# Nanobody substitutions against a Rhizobium Tudor domain protein

The target is the hypervirulence associated protein TUDOR domain-containing protein from Rhizobium, possibly a single domain of it.

Target sequence: MSKQLKKGDAVSWDASQEKTAGRVIRKQSSPTKIKGHKVKASASEPQYIVESDKSGKRAAHRPGELSKL

Starting nanobody, numbered sequentially along the chain: QVQLQESGGGLVQAGSSLRLACAATGSLFYVIATGWYRQAPGKQRGMVAIIFSSGITTYADSVKGRFTISRDNAKNTVYLQMNSLKPEDTATYYCHAAYADDPIRYRSIDQYWGQGTQVTVSS

Folding the sequences together gives this model.
């Protein structure tokens, strides 16, 4: 099981055909939207909002999709 | 291959300042992030501060306002200025860096750790 992540942690994830790296912005435990896309987070199935270092774009990822750097 | 060498640790009294340095040498590819982590005996290693290639910085809540991370690209060195030190800051401080194989498309990310430098803050 991956460790819980904290705001500011450096993480990497797979994006399309490459890896991306950035930082954890927050843990999301309720539904939200990012750039028009629904994020189905809940208290039992939280997601992390992350921000790409190169692009500045944010995305939601499940804990298992992130690697702590 | 990248080698990270920390320096600047020591024994100081509470309220004092220290500046840590992390110098990178070797086959330096494309740095994504360089940061400082710390580990006290019996504790897990935790993030203290990170500086990304973009210049964005992030800090652990416990050090915000007291610690400042900065980078000198000409010297391939990242610094941690630690002000208003507390006994709770006592730990081995480790430098960590992540490098990508390519500046445009990351296919692989390699990570490197320094050997650590001791910071001891007495009350």
């Amino acid at each position: 099981m991956s460790k819980q992540l904290k705001k500011g942690d450096a993480v990497s994830w797979d994006a399309s055909q490459e890896k991306t790296a950035g930082r954890v912005i927050r843990k999301q435990s309720s539904p939200t939207k990012i750039k028009g896309h629904k994020v189905k987070a809940s208290a039992s199935e939280p997601q992390y909002i992350v921000e790409s270092d190169k692009s500045g774009k944010r995305a939601a990822h499940r804990p298992g999709e992130l690697s702590k750097l | 291959q990248v080698q990270l060498q920390e320096s600047g640790g020591g024994l100081v009294q509470a309220g004092s300042s220290l500046r840590l340095a992390c110098a990178a040498t070797g086959s330096l590819f494309y740095v994504i992030a360089t940061g400082w982590y710390r580990q006290a005996p019996g504790k897990q290693r935790g993030m203290v501060a990170i500086i990304f290639s973009s210049g964005i910085t992030t800090y652990a809540d416990s050090v915000k306002g007291r610690f400042t991370i900065s980078r000198d690209n000409a010297k391939n060195t990242v610094y941690l200025q630690m002000n208003s030190l507390k006994p709770e800051d006592t730990a081995t401080y480790y430098c960590h860096a992540a490098y990508a194989d390519d500046p445009i498309r990351y296919r692989s990310i390699d990570q490197y750790w320094g050997q650590g430098t001791q910071v001891t803050v007495s009350s």

All structures and binding changes here are computed, not measured.

## 1. Mutant I109L

Is binding expected to be lower or higher after I109L in CDR3?

Prediction: Lower than for the parent, the best design so far. Binder Ile109 packs against target Lys19, whereas the leucine mutant has no reliable docked arrangement. The side chains are isomers, so shape probably matters more than hydrophobicity alone.

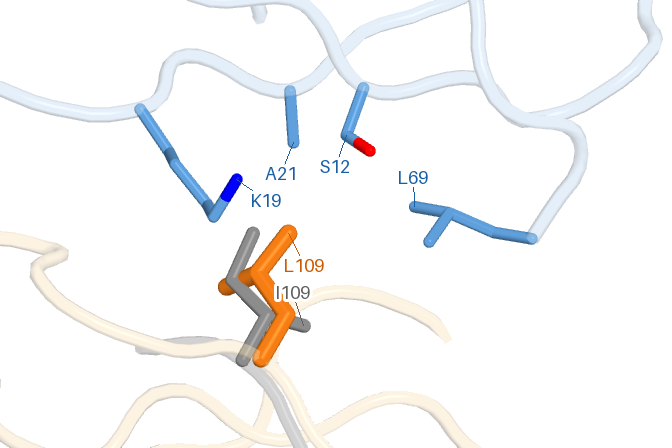
I109L near target Ser12, Lys19, Ala21 and Leu69, with the old side chain gray, the new one orange and target residues blue. Only one of the repeated predictions is pictured each time, with dashes for its possible hydrogen bonds; the discussion ignores those that don't recur across predictions.

## 2. Mutant I109F

Is predicted binding preserved with I109F?

Prediction: Preserved and improved. Isoleucine reaches only target Lys19, while phenylalanine also covers Ser12, Ala21 and Leu69. Binder Ala98 gains contact with Leu69, and Ile32 loses Ala21. The broad ring seems to suit this patch of small side chains and exposed hydrocarbon. This mutant becomes the parent.

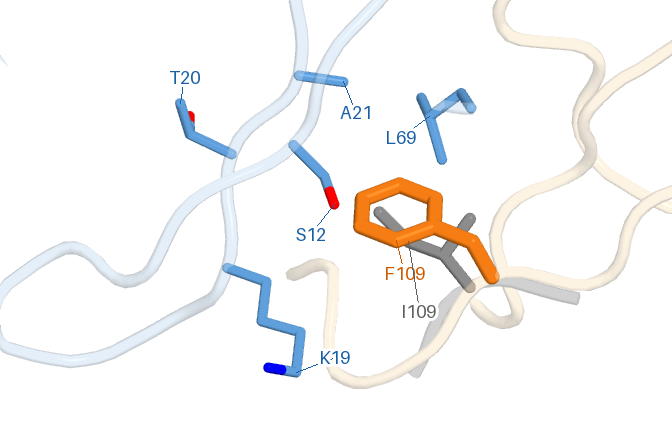
I109F with target Ser12, Lys19, Thr20, Ala21 and Leu69.

## 3. Mutant A98L

Is A98L in CDR3 modelled as beneficial, detrimental or neutral?

Prediction: Strongly detrimental. Binder Ala98 rests against target Leu69, and with leucine the complex cannot be placed with confidence. There may be room for little more than a methyl group.

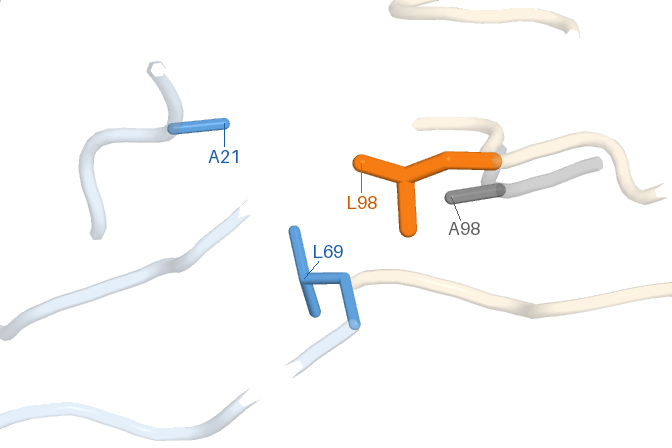
A98L with target Ala21 and Leu69.

## 4. Mutant H96Y

Is the CDR3 mutant H96Y predicted to bind more strongly?

Prediction: No, it appears to bind far more weakly. Binder His96 only grazes target Leu69, yet tyrosine leaves the docking uncertain. So faint a contact does not explain the loss, though the larger ring may crowd its neighbors.

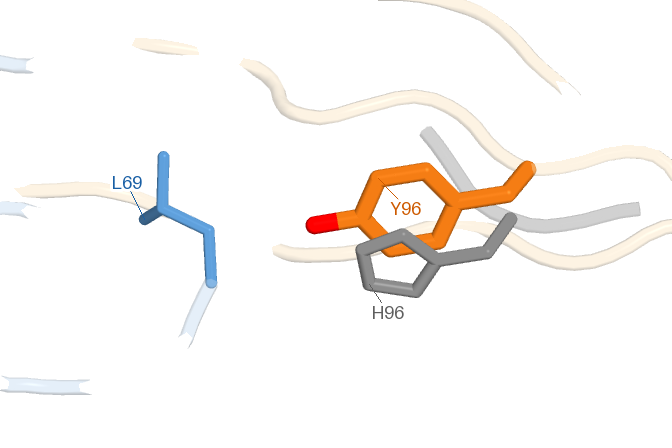
H96Y with target Leu69.

## 5. Mutant S108T

Does S108T in CDR3 lower or raise predicted binding?

Prediction: It lowers it. Binder Ser108 brushes target Lys19, while threonine makes no consistent contact, although framework Met47 gains packing against target Gly8. Threonine's extra methyl might alter the loop's preferred shape.

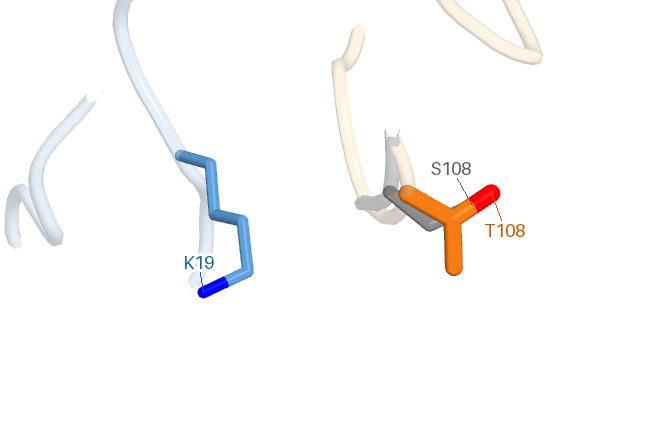
S108T with target Lys19.

## 6. Mutant F109T

Is binding expected to survive F109T?

Prediction: No, it is greatly reduced. The parent's ring spans target Ser12, Lys19, Ala21 and Leu69, and the threonine mutant finds no dependable binding mode. A small polar side chain presumably cannot cover that surface.

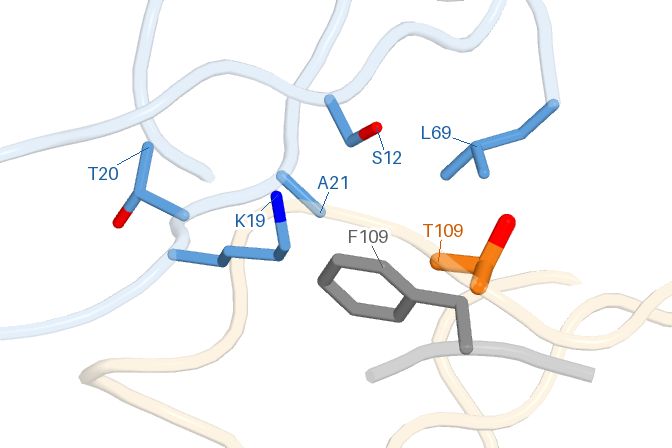
F109T laid onto the parent's pose, with target Ser12, Lys19, Thr20, Ala21 and Leu69.

## 7. Mutant Y106F

Which label fits the computed effect of Y106F in CDR3: beneficial, detrimental or neutral?

Prediction: Strongly detrimental. Binder Tyr106 forms a backbone-to-backbone hydrogen bond with target Lys19 and packs against Lys19 and Lys54. With phenylalanine, the docking is unreliable. Only the hydroxyl is removed, which suggests it matters, though the contacts do not show why.

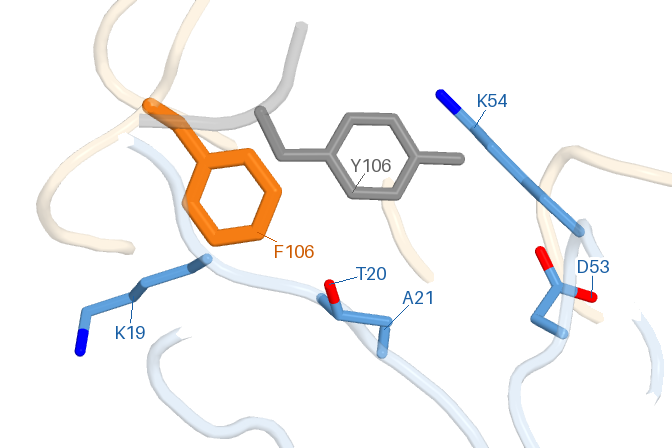
Y106F with target Lys19, Thr20, Ala21, Asp53 and Lys54.

## 8. Mutant Y106R

Is Y106R predicted to strengthen binding?

Prediction: No, it appears to weaken it sharply. No trustworthy complex emerges. Arginine lacks tyrosine's phenolic ring and would bring a positive charge beside target Lys19 and Lys54, a likely mismatch.

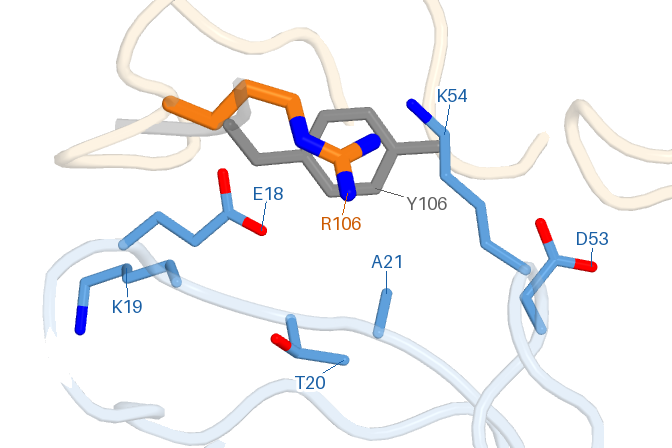
Y106R with target Glu18, Lys19, Thr20, Ala21, Asp53 and Lys54.

## 9. Mutant Y106D

Is modelled binding lower or higher after Y106D?

Prediction: Much lower. Aspartate could in principle pair with the two target lysines that Tyr106 packs against, but the docking is again uncertain. Taken together, the substitutions suggest that the site needs both ring and hydroxyl, and that opposite charge cannot replace them.

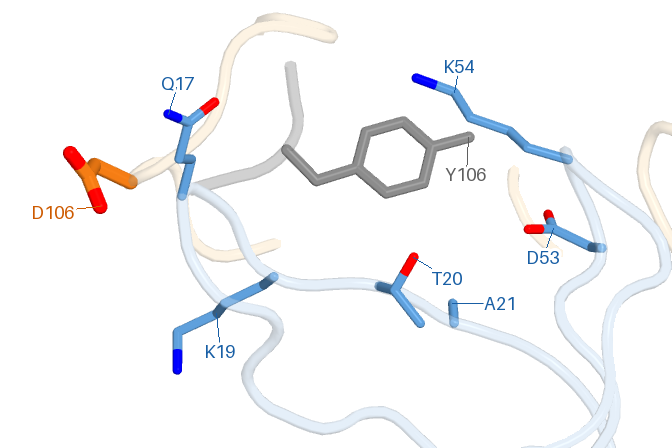
Y106D laid onto the parent's pose, with target Gln17, Lys19, Asp53 and Lys54.

## 10. Mutant I56L

Does the CDR2 mutant I56L preserve predicted binding?

Prediction: No, it is reduced. Both isoleucine and leucine pack against target Arg23, and binder Met47 gains contact with target Gly8. These contacts leave the decline unexplained.

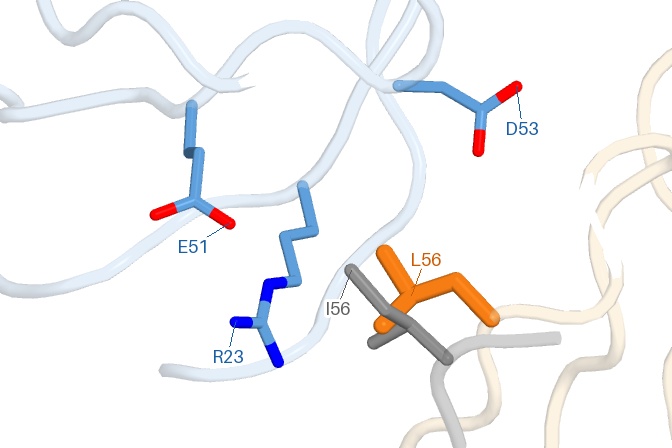
I56L with target Arg23, Glu51 and Asp53.

## 11. Mutant A33L

Is A33L in CDR1 expected to be beneficial, detrimental or neutral?

Prediction: Beneficial. Binder Ala33 has no lasting target contact, whereas leucine reaches target Leu69, which binder Ala98 now leaves. Binder Met47 and Ile50 also gain packing against target Gly8 and Ala10, respectively. The longer nonpolar side chain plausibly fills a gap beside Leu69. This mutant becomes the parent.

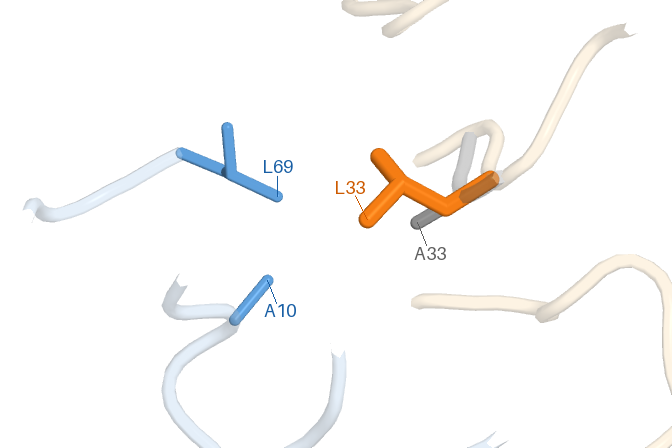
A33L with target Ala10 and Leu69.

## 12. Mutant F29G with S53K

Are F29G in CDR1 and S53K in CDR2 together predicted to strengthen binding?

Prediction: Yes, the mutant appears to bind more strongly. Neither phenylalanine nor glycine at binder position 29 holds a target contact. Binder Ser53 hydrogen-bonds to target Asp53, while lysine only skims it. Charge attraction or a more flexible CDR1 could help, but the contacts do not explain the gain, and neither substitution can be credited alone. Both carry forward into the new parent.

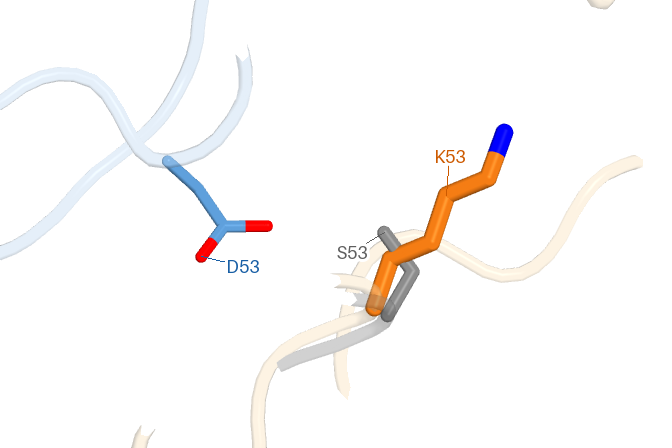
S53K with target Asp53.

## 13. Mutant S54G with R105S

Is predicted binding lower or higher with S54G in CDR2 and R105S in CDR3?

Prediction: Much lower. Binder Ser54 hydrogen-bonds to target Asp53 through both backbone and side chain, and glycine keeps neither bond. Binder Arg105 is only just in reach of target Gln17 and Glu18, while serine hydrogen-bonds to Glu18. Binder Phe52 also loses target Ala10. A loosened CDR2 is a plausible cause, but the two effects cannot be separated.

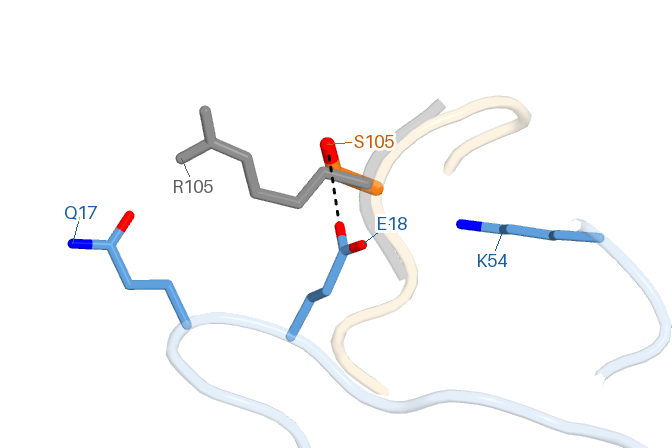
R105S with target Gln17, Glu18 and Lys54.

## 14. Mutant F52K

Is modelled binding preserved with F52K in CDR2?

Prediction: No, it falls steeply. Binder Phe52 lies across target Ala10, Gly22, Arg23 and Asp53. Lysine keeps only Asp53, adding a salt bridge to it. Binder Ile50 loses Ala10, and Ser54 loses its hydrogen bonds to Asp53. Elsewhere, binder His96 gains packing on target Leu69, and Gln111 a hydrogen bond to the target Lys68 backbone. These gains apparently cannot replace a flat ring seated on the strands.

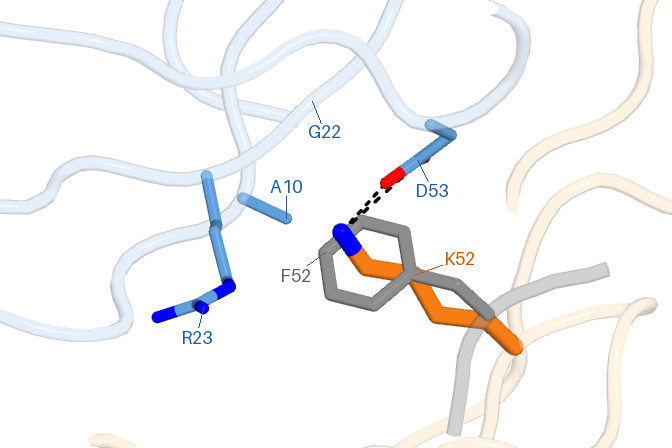
F52K with target Ala10, Gly22, Arg23 and Asp53.

## 15. Mutant F109I

Is restoring isoleucine through F109I predicted to be beneficial, detrimental or neutral?

Prediction: Detrimental. In this parent, binder Phe109 covers target Ser12, Lys19, Thr20, Ala21 and Leu69, while isoleucine retains just Lys19. The ring's wider reach still seems valuable with Leu33 present.

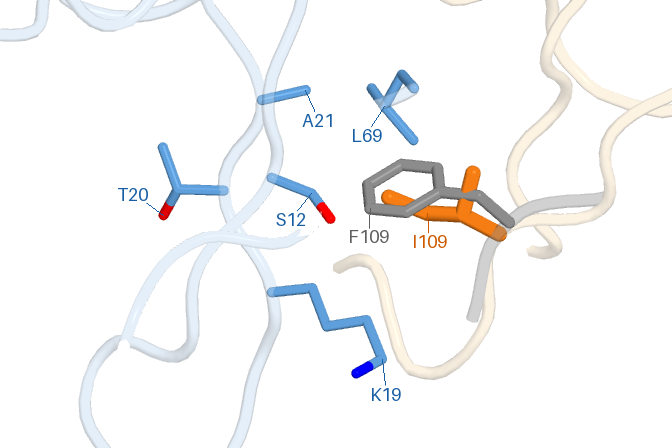
F109I with target Ser12, Lys19, Thr20, Ala21 and Leu69.

## 16. Mutant S54R

Is S54R expected to bind more strongly?

Prediction: No, it appears to bind more weakly. Arginine packs against target Asp53 and Lys54 and hydrogen-bonds to the Lys54 backbone, but gives up serine's bonds to Asp53. As with glycine, losing that compact pairing may be the cost.

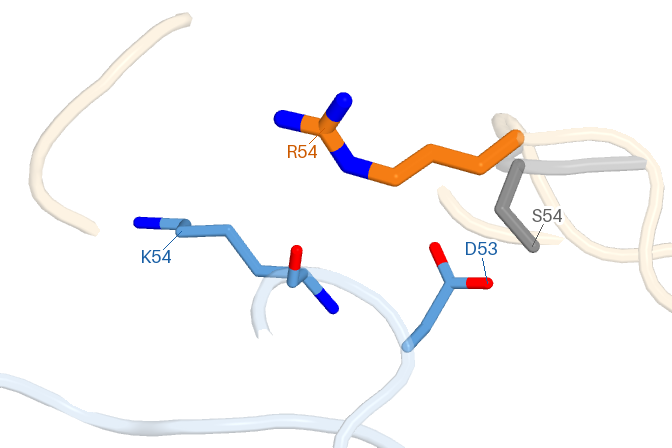
S54R with target Asp53 and Lys54.

## 17. Mutant L33S with F52E

Do L33S and F52E together lower or raise predicted binding?

Prediction: They lower it greatly. In the parent, Leu33 meets target Leu69, and Phe52 covers target Ala10, Gly22, Arg23 and Asp53. The mutant cannot be docked reliably. Both substitutions replace nonpolar packing groups with polar ones, and glutamate may also repel Asp53, but their separate contributions are unknown.

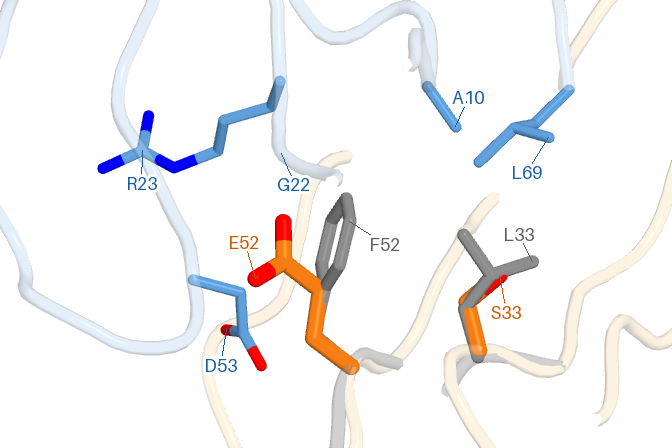
F52E and L33S laid onto the parent's pose, with target Ala10, Gly22, Arg23, Asp53 and Leu69.

## What this target wants from a binder

The best design is mutant 12, carrying F29G, A33L, S53K and I109F. Its interface is confidently modelled, and it is predicted to bind far better than the starting nanobody.

Final sequence: QVQLQESGGGLVQAGSSLRLACAATGSLGYVILTGWYRQAPGKQRGMVAIIFKSGITTYADSVKGRFTISRDNAKNTVYLQMNSLKPEDTATYYCHAAYADDPIRYRSFDQYWGQGTQVTVSS

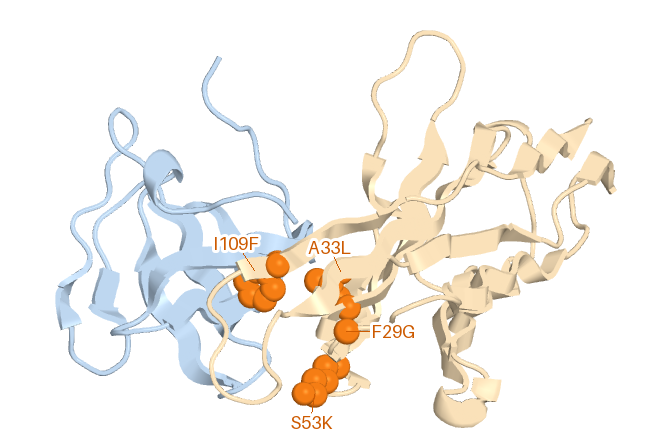
The final complex, with the target pale blue, the binder pale orange and side chains that differ from the start as orange spheres.

The predictions favor three aromatic anchors on the binder. Phe52 covers target Ala10, Gly22, Arg23 and Asp53, and Phe109 spans Ser12, Lys19 through Ala21, and Leu69. Tyr106, whose hydroxyl appears necessary, packs against target Lys19 and Lys54, while the backbones of binder residues 106 and 104 hydrogen-bond to those respective lysines.

Around these anchors, the predictions favor binder Leu33 against target Leu69, Ile56 against Arg23, and a small Ser54 hydrogen-bonding to Asp53. Gly29 and Lys53 are supported only as a pair.

They disfavor enlarging binder Ala98, His96 or Ser108, swapping isoleucine for leucine at 56 or 109, and trading an aromatic anchor for a smaller or charged side chain, even where a complementary charge lies nearby.